The starting design is a nanobody modelled against a bacterial NlpC/P60 domain-containing protein, where it sits over the end of a helix and the loop that follows. Every structure here is computed, and each effect on binding comes from a calculation on the interface rather than from an experiment.

Target: MGNLDVQLNARPPVQRSVNITSLGQEIVNYAKQLIGTPYVWGGTTPNGFDCSGFVQYVFNHCGVSLPRTSEAQAQVGSMINKPSLQAGDLVFFNTDGSAFSHVGIYVGNGEFISSTTSRGVQIRSLSDPYYWGSRFDRATNPGL

Starting nanobody: EVQLVESGGGLVQAGGSLRLSCVASGIILSPGAMAWYRQPPGNERDWVATINPFATNYADSVKGRFTVSRDNAKNTLYLQMNSLEPEDTATYYCWDVNRDIWGQGTLVTVSS

Here is the predicted structure of the unmutated complex.
């Protein structure tokens, strides 16, 4: 038995692990660059996004394909509980009487980013008592 | 050390104008996303504008009155604020989105 049961090649030292950004955090970092982009129904580009078009565009930039619609996106990956949310997980809301009618990306600290109809791409609180908190539907780990 | 320093705030009458500056040191203002936020007294920080490689986008409440620009030679982001209203009273912050660095803010007070 020796200390070579583990791969010992030129893997970076721990100091660079301070800078290892998970794929979820890369997704969040890119999503935040788009804050302020207007909402456009059917939109899938930085000229304007709908909610699921924004999520799809951001994930695609980071090498992850997602379906076009929020309802389909809700079926990708594994359902998780709110306390288990991590950066890059998806959060779904019922905003129009239909399950999973709105989707956003969890950014940490009880907050998510999404393309909203009134303000475009913005960060909001999952626990907002005036709108989002009561409309929460599902959280999913998209399989990053 | 990487810093953002806002300046140019002050007291102005309604209808007036101010130009805010956000000077970066230790970094170059790259074409990545930069944003202006404001925090009215006793309220949460609220989005004002974002400049990124695709566009400059504004909150509806400031469209047509506020303009973001940058001067790369001076390493400075600007917020030109025209037709100021009392609702624009806030501490204004700039944010380097890629580095997650905020300035310390500059107070704008608009008297009626």
């Amino acid at each position: 038995m020796g200390n070579l049961d583990v791969q010992l090649n030129a893997r970076p030292p721990v100091q660079r692990s301070v800078n290892i950004t998970s794929l979820g955090q890369e997704i969040v970092n890119y999503a935040k660059q788009l804050i302020g982009t207007p909402y456009v129904w059917g939109g899938t580009t930085p000229n304007g996004f709908d909610c699921s078009g924004f999520v799809q565009y951001v994930f695609n930039h980071c090498g992850v394909s997602l379906p076009r619609t929020s309802e389909a996106q809700a079926q990708v990956g594994s359902m998780i509980n709110k306390p288990s949310l991590q950066a890059g997980d998806l959060v779904f809301f019922n905003t129009d009487g239909s399950a999973f009618s709105h989707v956003g990306i969890y950014v940490g600290n009880g907050e998510f980013i999404s393309s909203t109809t009134s303000r475009g791409v913005q960060i909001r609180s999952l626990s907002d008592p005036y709108y989002w908190g009561s409309r929460f539907d599902r959280a999913t780990n998209p399989g990053l | 050390e990487v810093q953002l320093v806002e300046s140019g705030g002050g007291l102005v009458q309604a209808g007036g104008s101010l130009r805010l500056s956000c000077v970066a040191s230790g970094i170059i203002l790259s074409p990545g996303a930069m944003a202006w936020y404001r925090q009215p007294p006793g309220n949460e920080r609220d989005w004002v504008a974002t400049i990124n490689p695709f566009a400059t986008n504004y909150a509806d409440s400031v469209k047509g009155r506020f303009t973001v620009s940058r001067d790369n030679a001076k390493n400075t982001l600007y917020l030109q604020m025209n037709s100021l209203e009392p609702e624009d009273t806030a501490t204004y912050y700039c944010w380097d989105v890629n580095r997650d660095i905020w300035g310390q803010g500059t107070l704008v007070t608009v008297s009626s």

Residues are numbered sequentially along each chain, not by an antibody scheme. Binder A33 (CDR1), N52 (CDR2) and N98 (CDR3) converge on target Q33, while binder W47, T50 and W95 gather around target I35. Framework D46 adds a salt bridge to target R119.

The A33W mutant ranks lower than the starting design. Binder A33 rests against target Q33, and with tryptophan there the nanobody cannot be placed reliably. An indole probably needs far more room than this spot offers.

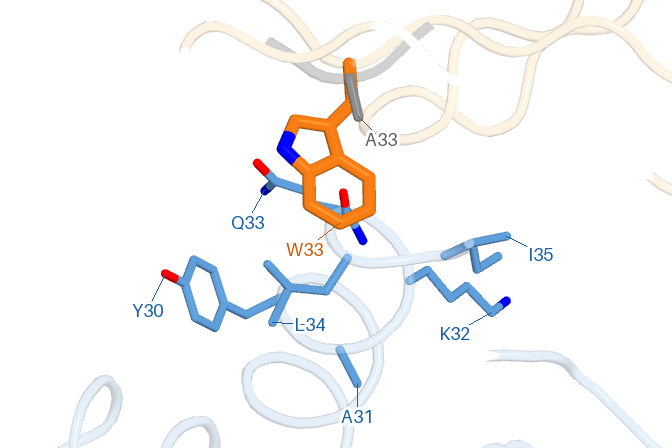
A33W is laid onto the earlier pose near target Y30 to I35, with the old side chain gray, the new one orange and target residues blue. The close-ups each come from a single predicted structure, whose polar contacts are dashed; some don't hold up in repeat predictions, and the text doesn't count them.

V97A, in CDR3, is predicted to diminish binding. Valine leans on target K32, whereas the alanine mutant has no well-defined binding mode. Removing two methyl groups likely sacrifices contact with the lysine's aliphatic stem.

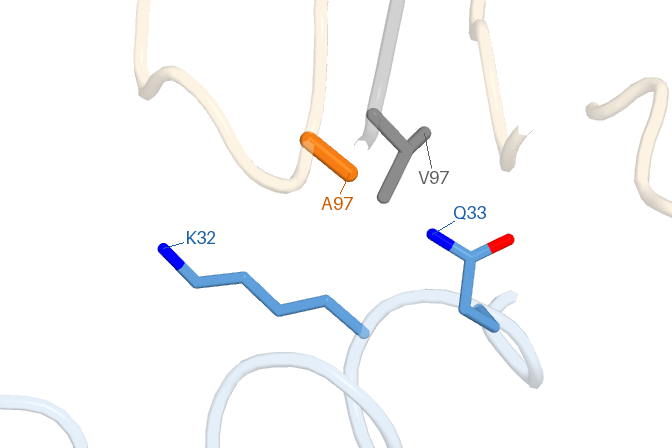
V97A is shown with target K32 and Q33.

Predicted affinity is lower with N52L. The CDR2 asparagine hydrogen-bonds to the backbone of target Q33. Leucine is similar in size, but its side chain cannot make that bond, which may be why the docking becomes uncertain.

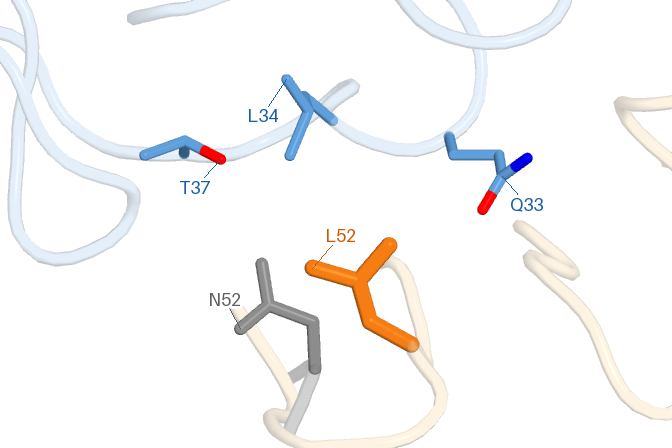
N52L is shown beside target Q33, L34 and T37.

The N57S mutant is expected to be a weaker binder. In CDR2, N57 lies against target G36, where the lack of a side chain exposes the loop backbone. Serine yields no dependable model of the complex and may be too short to keep this contact.

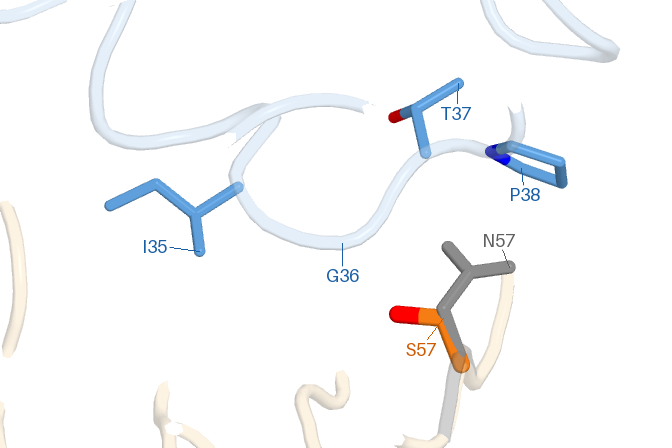
N57S is laid onto the earlier pose by target I35, G36, T37 and P38.

A59K is predicted to be deleterious. This CDR2 alanine only grazes target R119, and the mutant's placement is unresolved. Bringing a positive lysine toward the arginine plausibly causes repulsion.

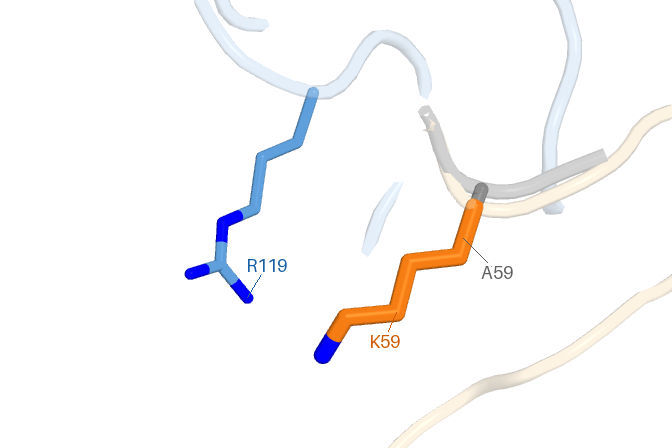
A59K appears with target R119.

N52V ranks lower than the starting design. Valine removes the amide that bonds to the target Q33 backbone, and no clear docking emerges. With two differently shaped hydrophobic residues falling short, the polar group seems to be what matters.

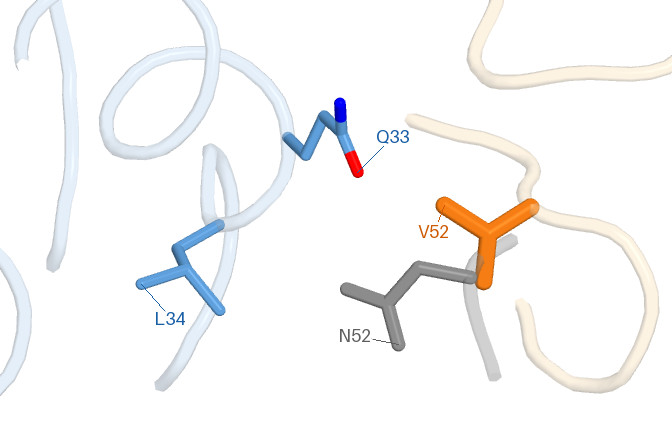
N52V is drawn next to target Q33 and L34.

F54I is predicted to diminish binding. The CDR2 phenylalanine covers target L34 and P46, while isoleucine leaves the complex poorly defined. A branched aliphatic chain presumably cannot span both residues as a flat ring does.

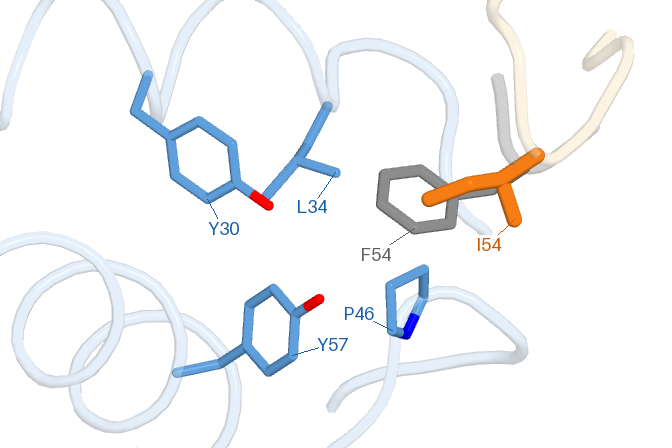
F54I is laid onto the earlier pose among target Y30, L34, P46 and Y57.

A55G is predicted to boost binding, and this mutant becomes the working design. Neither residue touches the target consistently, so direct contacts do not explain the gain. Glycine may let CDR2 adopt a more comfortable backbone conformation beside F54.

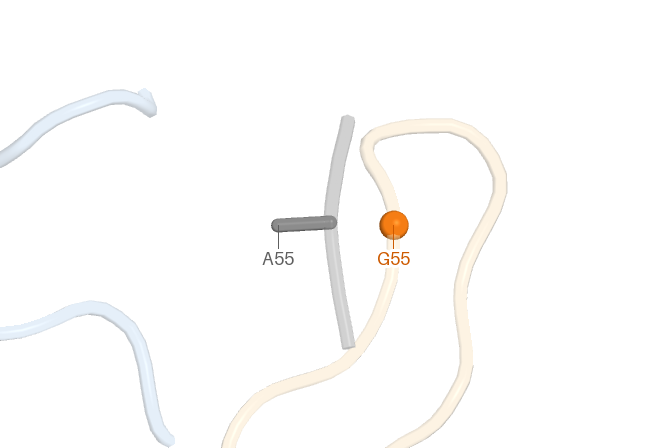
A55G is shown with no target residue close enough to draw.

A33N ranks far lower than the working design. In that design, binder A33 both nestles against target Q33 and hydrogen-bonds to it through its own backbone. Asparagine gives no trustworthy arrangement, suggesting that even a modest polar side chain is hard to accommodate.

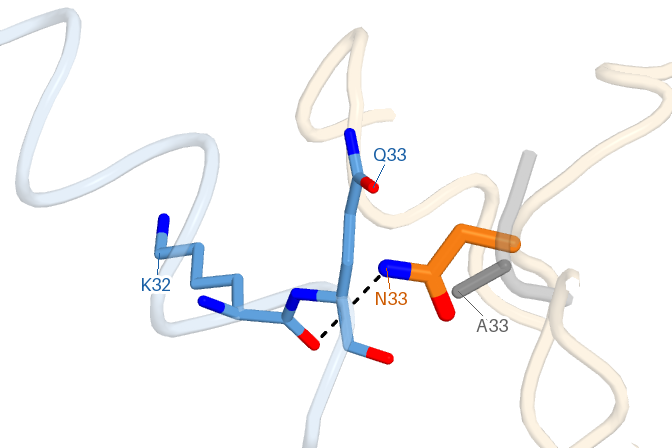
A33N is shown with target K32 and Q33.

V97I is predicted to be neutral and is not kept. Isoleucine meets target K32 as valine does, although neighbouring binder N98 loses its packing against target Q33. The position appears to tolerate an extra carbon without profiting from it.

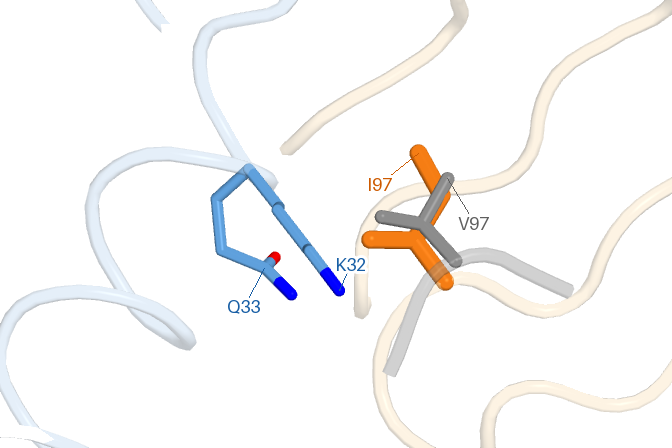
V97I appears beside target K32 and Q33.

With F54Y, predicted affinity is about the same, so phenylalanine stays. Tyrosine preserves the contacts with target L34 and P46 and adds a hydrogen bond to target Y30. That bond may only repay the cost of stripping water from the hydroxyl. Taken with F54I, this points to the aromatic ring as the useful feature.

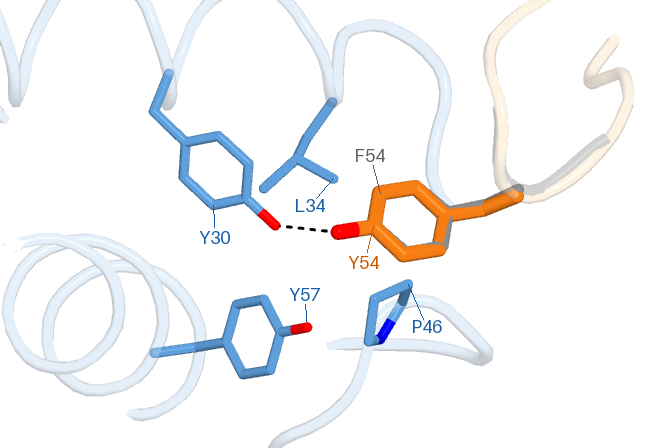
F54Y is drawn among target Y30, L34, P46 and Y57.

The R99E mutant is expected to be a much stronger binder, making A55G+R99E the working design. Neither side chain at this CDR3 position holds a steady contact with the target, and binder N98 loses its packing on target Q33, so the contacts do not account for the gain. Reversing the charge might improve longer-range electrostatics, perhaps with target K32, or alter the loop's preferred shape.

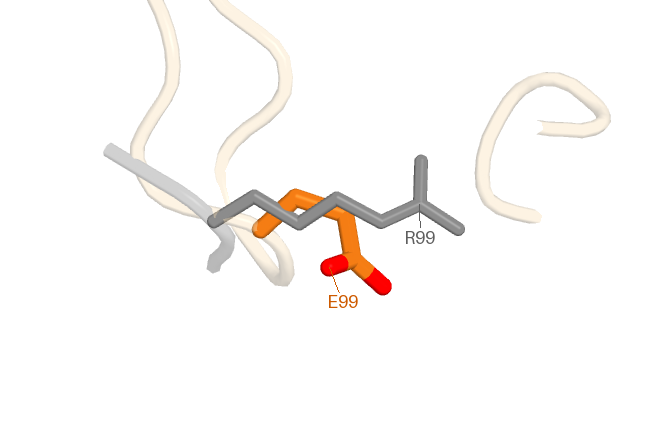
R99E is shown with no target residue near enough to include.

N57L ranks far lower than the new working design. The nanobody docks differently, with leucine against target L34 where asparagine lay on target G36. A hydrophobic side chain may favor a greasier partner at the expense of the original fit.

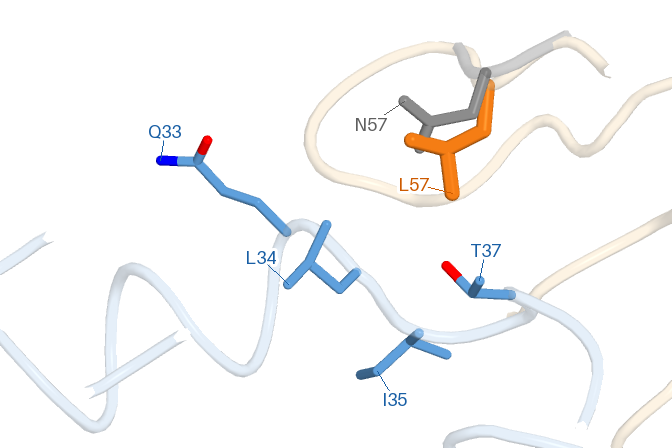
N57L is shown near target Q33, L34, I35 and T37, with the old binder laid onto the new pose.

G32R is predicted to be strongly deleterious. This CDR1 glycine just brushes target Q33, and with arginine no convincing orientation is found. Crowding, added positive charge or lost backbone freedom could each be responsible.

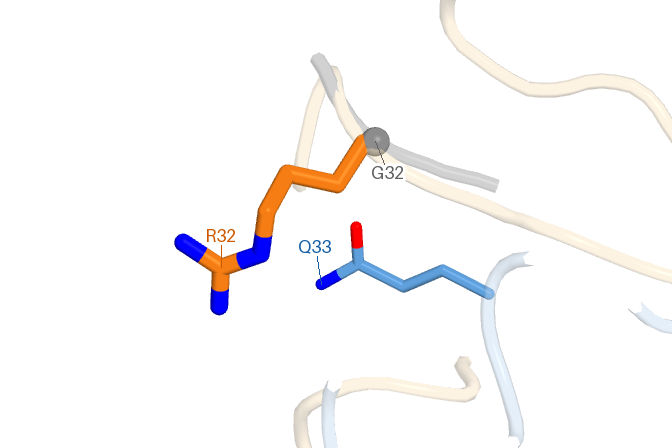
G32R appears with target Q33.

Predicted affinity is much lower with N98Y. The CDR3 asparagine hydrogen-bonds to target Q33, whereas tyrosine lies against target R16 and bonds to it instead. The new partner apparently does not make up for leaving Q33.

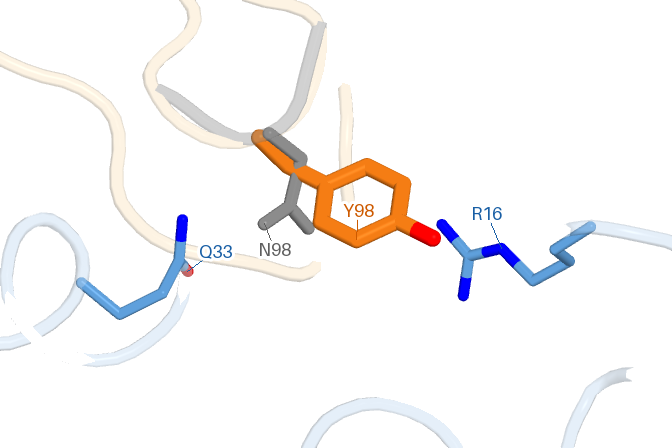
N98Y is shown with target R16 and Q33, with the old binder laid onto the new pose.

W95M is predicted to diminish binding sharply. The CDR3 tryptophan spans target K32 and I35, and methionine leaves the nanobody without a settled position. A thin, flexible chain is probably a poor substitute for the broad, rigid indole.

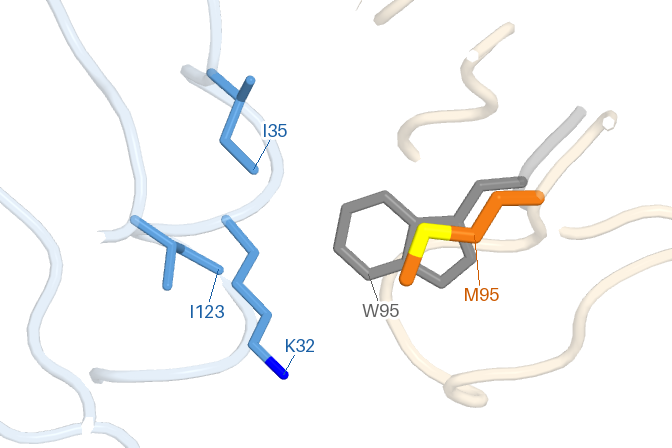
W95M is drawn with target K32, I35 and I123.

The N57E mutant is expected to be a far weaker binder. Contact with target G36 gives way to contact with target M79 in a different binding mode. Serine, leucine and glutamate all lose here, which suggests that asparagine's size and neutral polarity together suit the target loop.

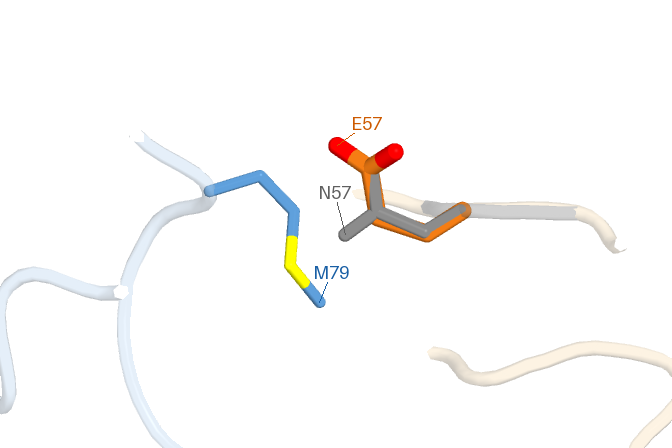
N57E is shown by target M79, with the old binder laid onto the new pose.

A33S ranks far lower than the working design. Serine retains alanine's packing and backbone hydrogen bond with target Q33, and adds bonds to that residue's backbone and side chain. The contacts alone do not explain the loss, though burying a hydroxyl may cost more than the new bonds return.

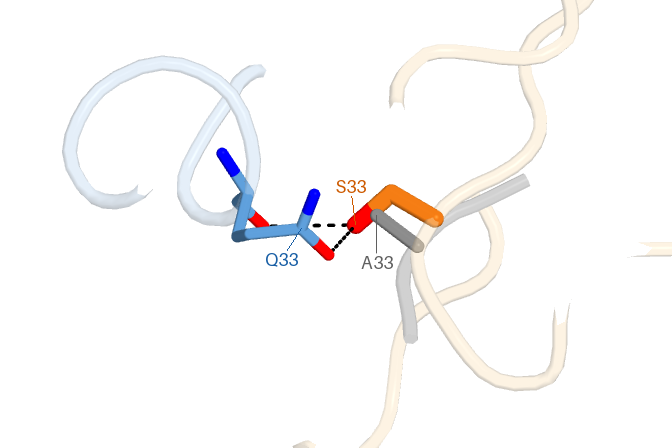
A33S appears beside target Q33.

The best design overall is A55G+R99E, which ranks far higher than the start and has an interface predicted with moderate confidence.

Final nanobody: EVQLVESGGGLVQAGGSLRLSCVASGIILSPGAMAWYRQPPGNERDWVATINPFGTNYADSVKGRFTVSRDNAKNTLYLQMNSLEPEDTATYYCWDVNEDIWGQGTLVTVSS

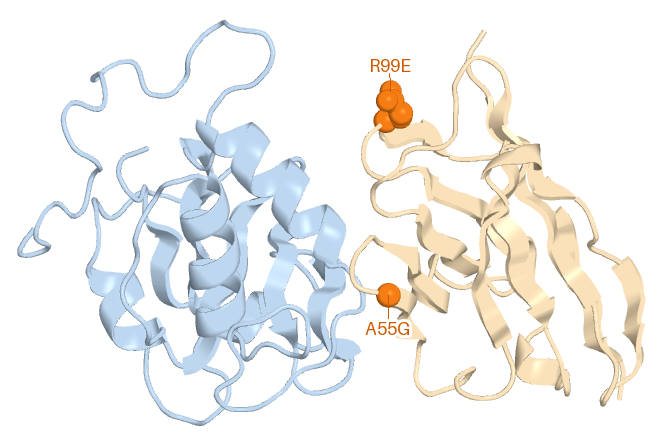
The whole final complex shows the target in pale blue and the binder in pale orange, with A55G and R99E as orange spheres.

The predictions favor a binder that fits closely around target K32 to G36. Around target Q33, they call for a small, nonpolar alanine at binder position 33 and hydrogen-bonding asparagines at 52 and 98. Binder position 54 needs an aromatic ring for target L34 and P46, position 95 a tryptophan across target K32 and I35, and position 97 a valine or isoleucine against target K32. Binder N57 is the best residue tried against target G36.

Three other binder residues contribute contacts but are untested by mutation: D46 pairs with target R119, W47 covers target I35, G36 and Q122, and T50 bonds to the target I35 backbone.

The predicted gains come from glycine at 55 and glutamate at 99, both adjacent to contact residues but without steady contacts of their own. The models disfavor larger or polar side chains at binder 33, the positive residues tried at 32 and 59, aliphatic replacements for the asparagines at 52 and 57, and tyrosine at 98. They also caution against choosing a mutation for its extra hydrogen bonds alone, since neither F54Y nor A33S raises predicted affinity.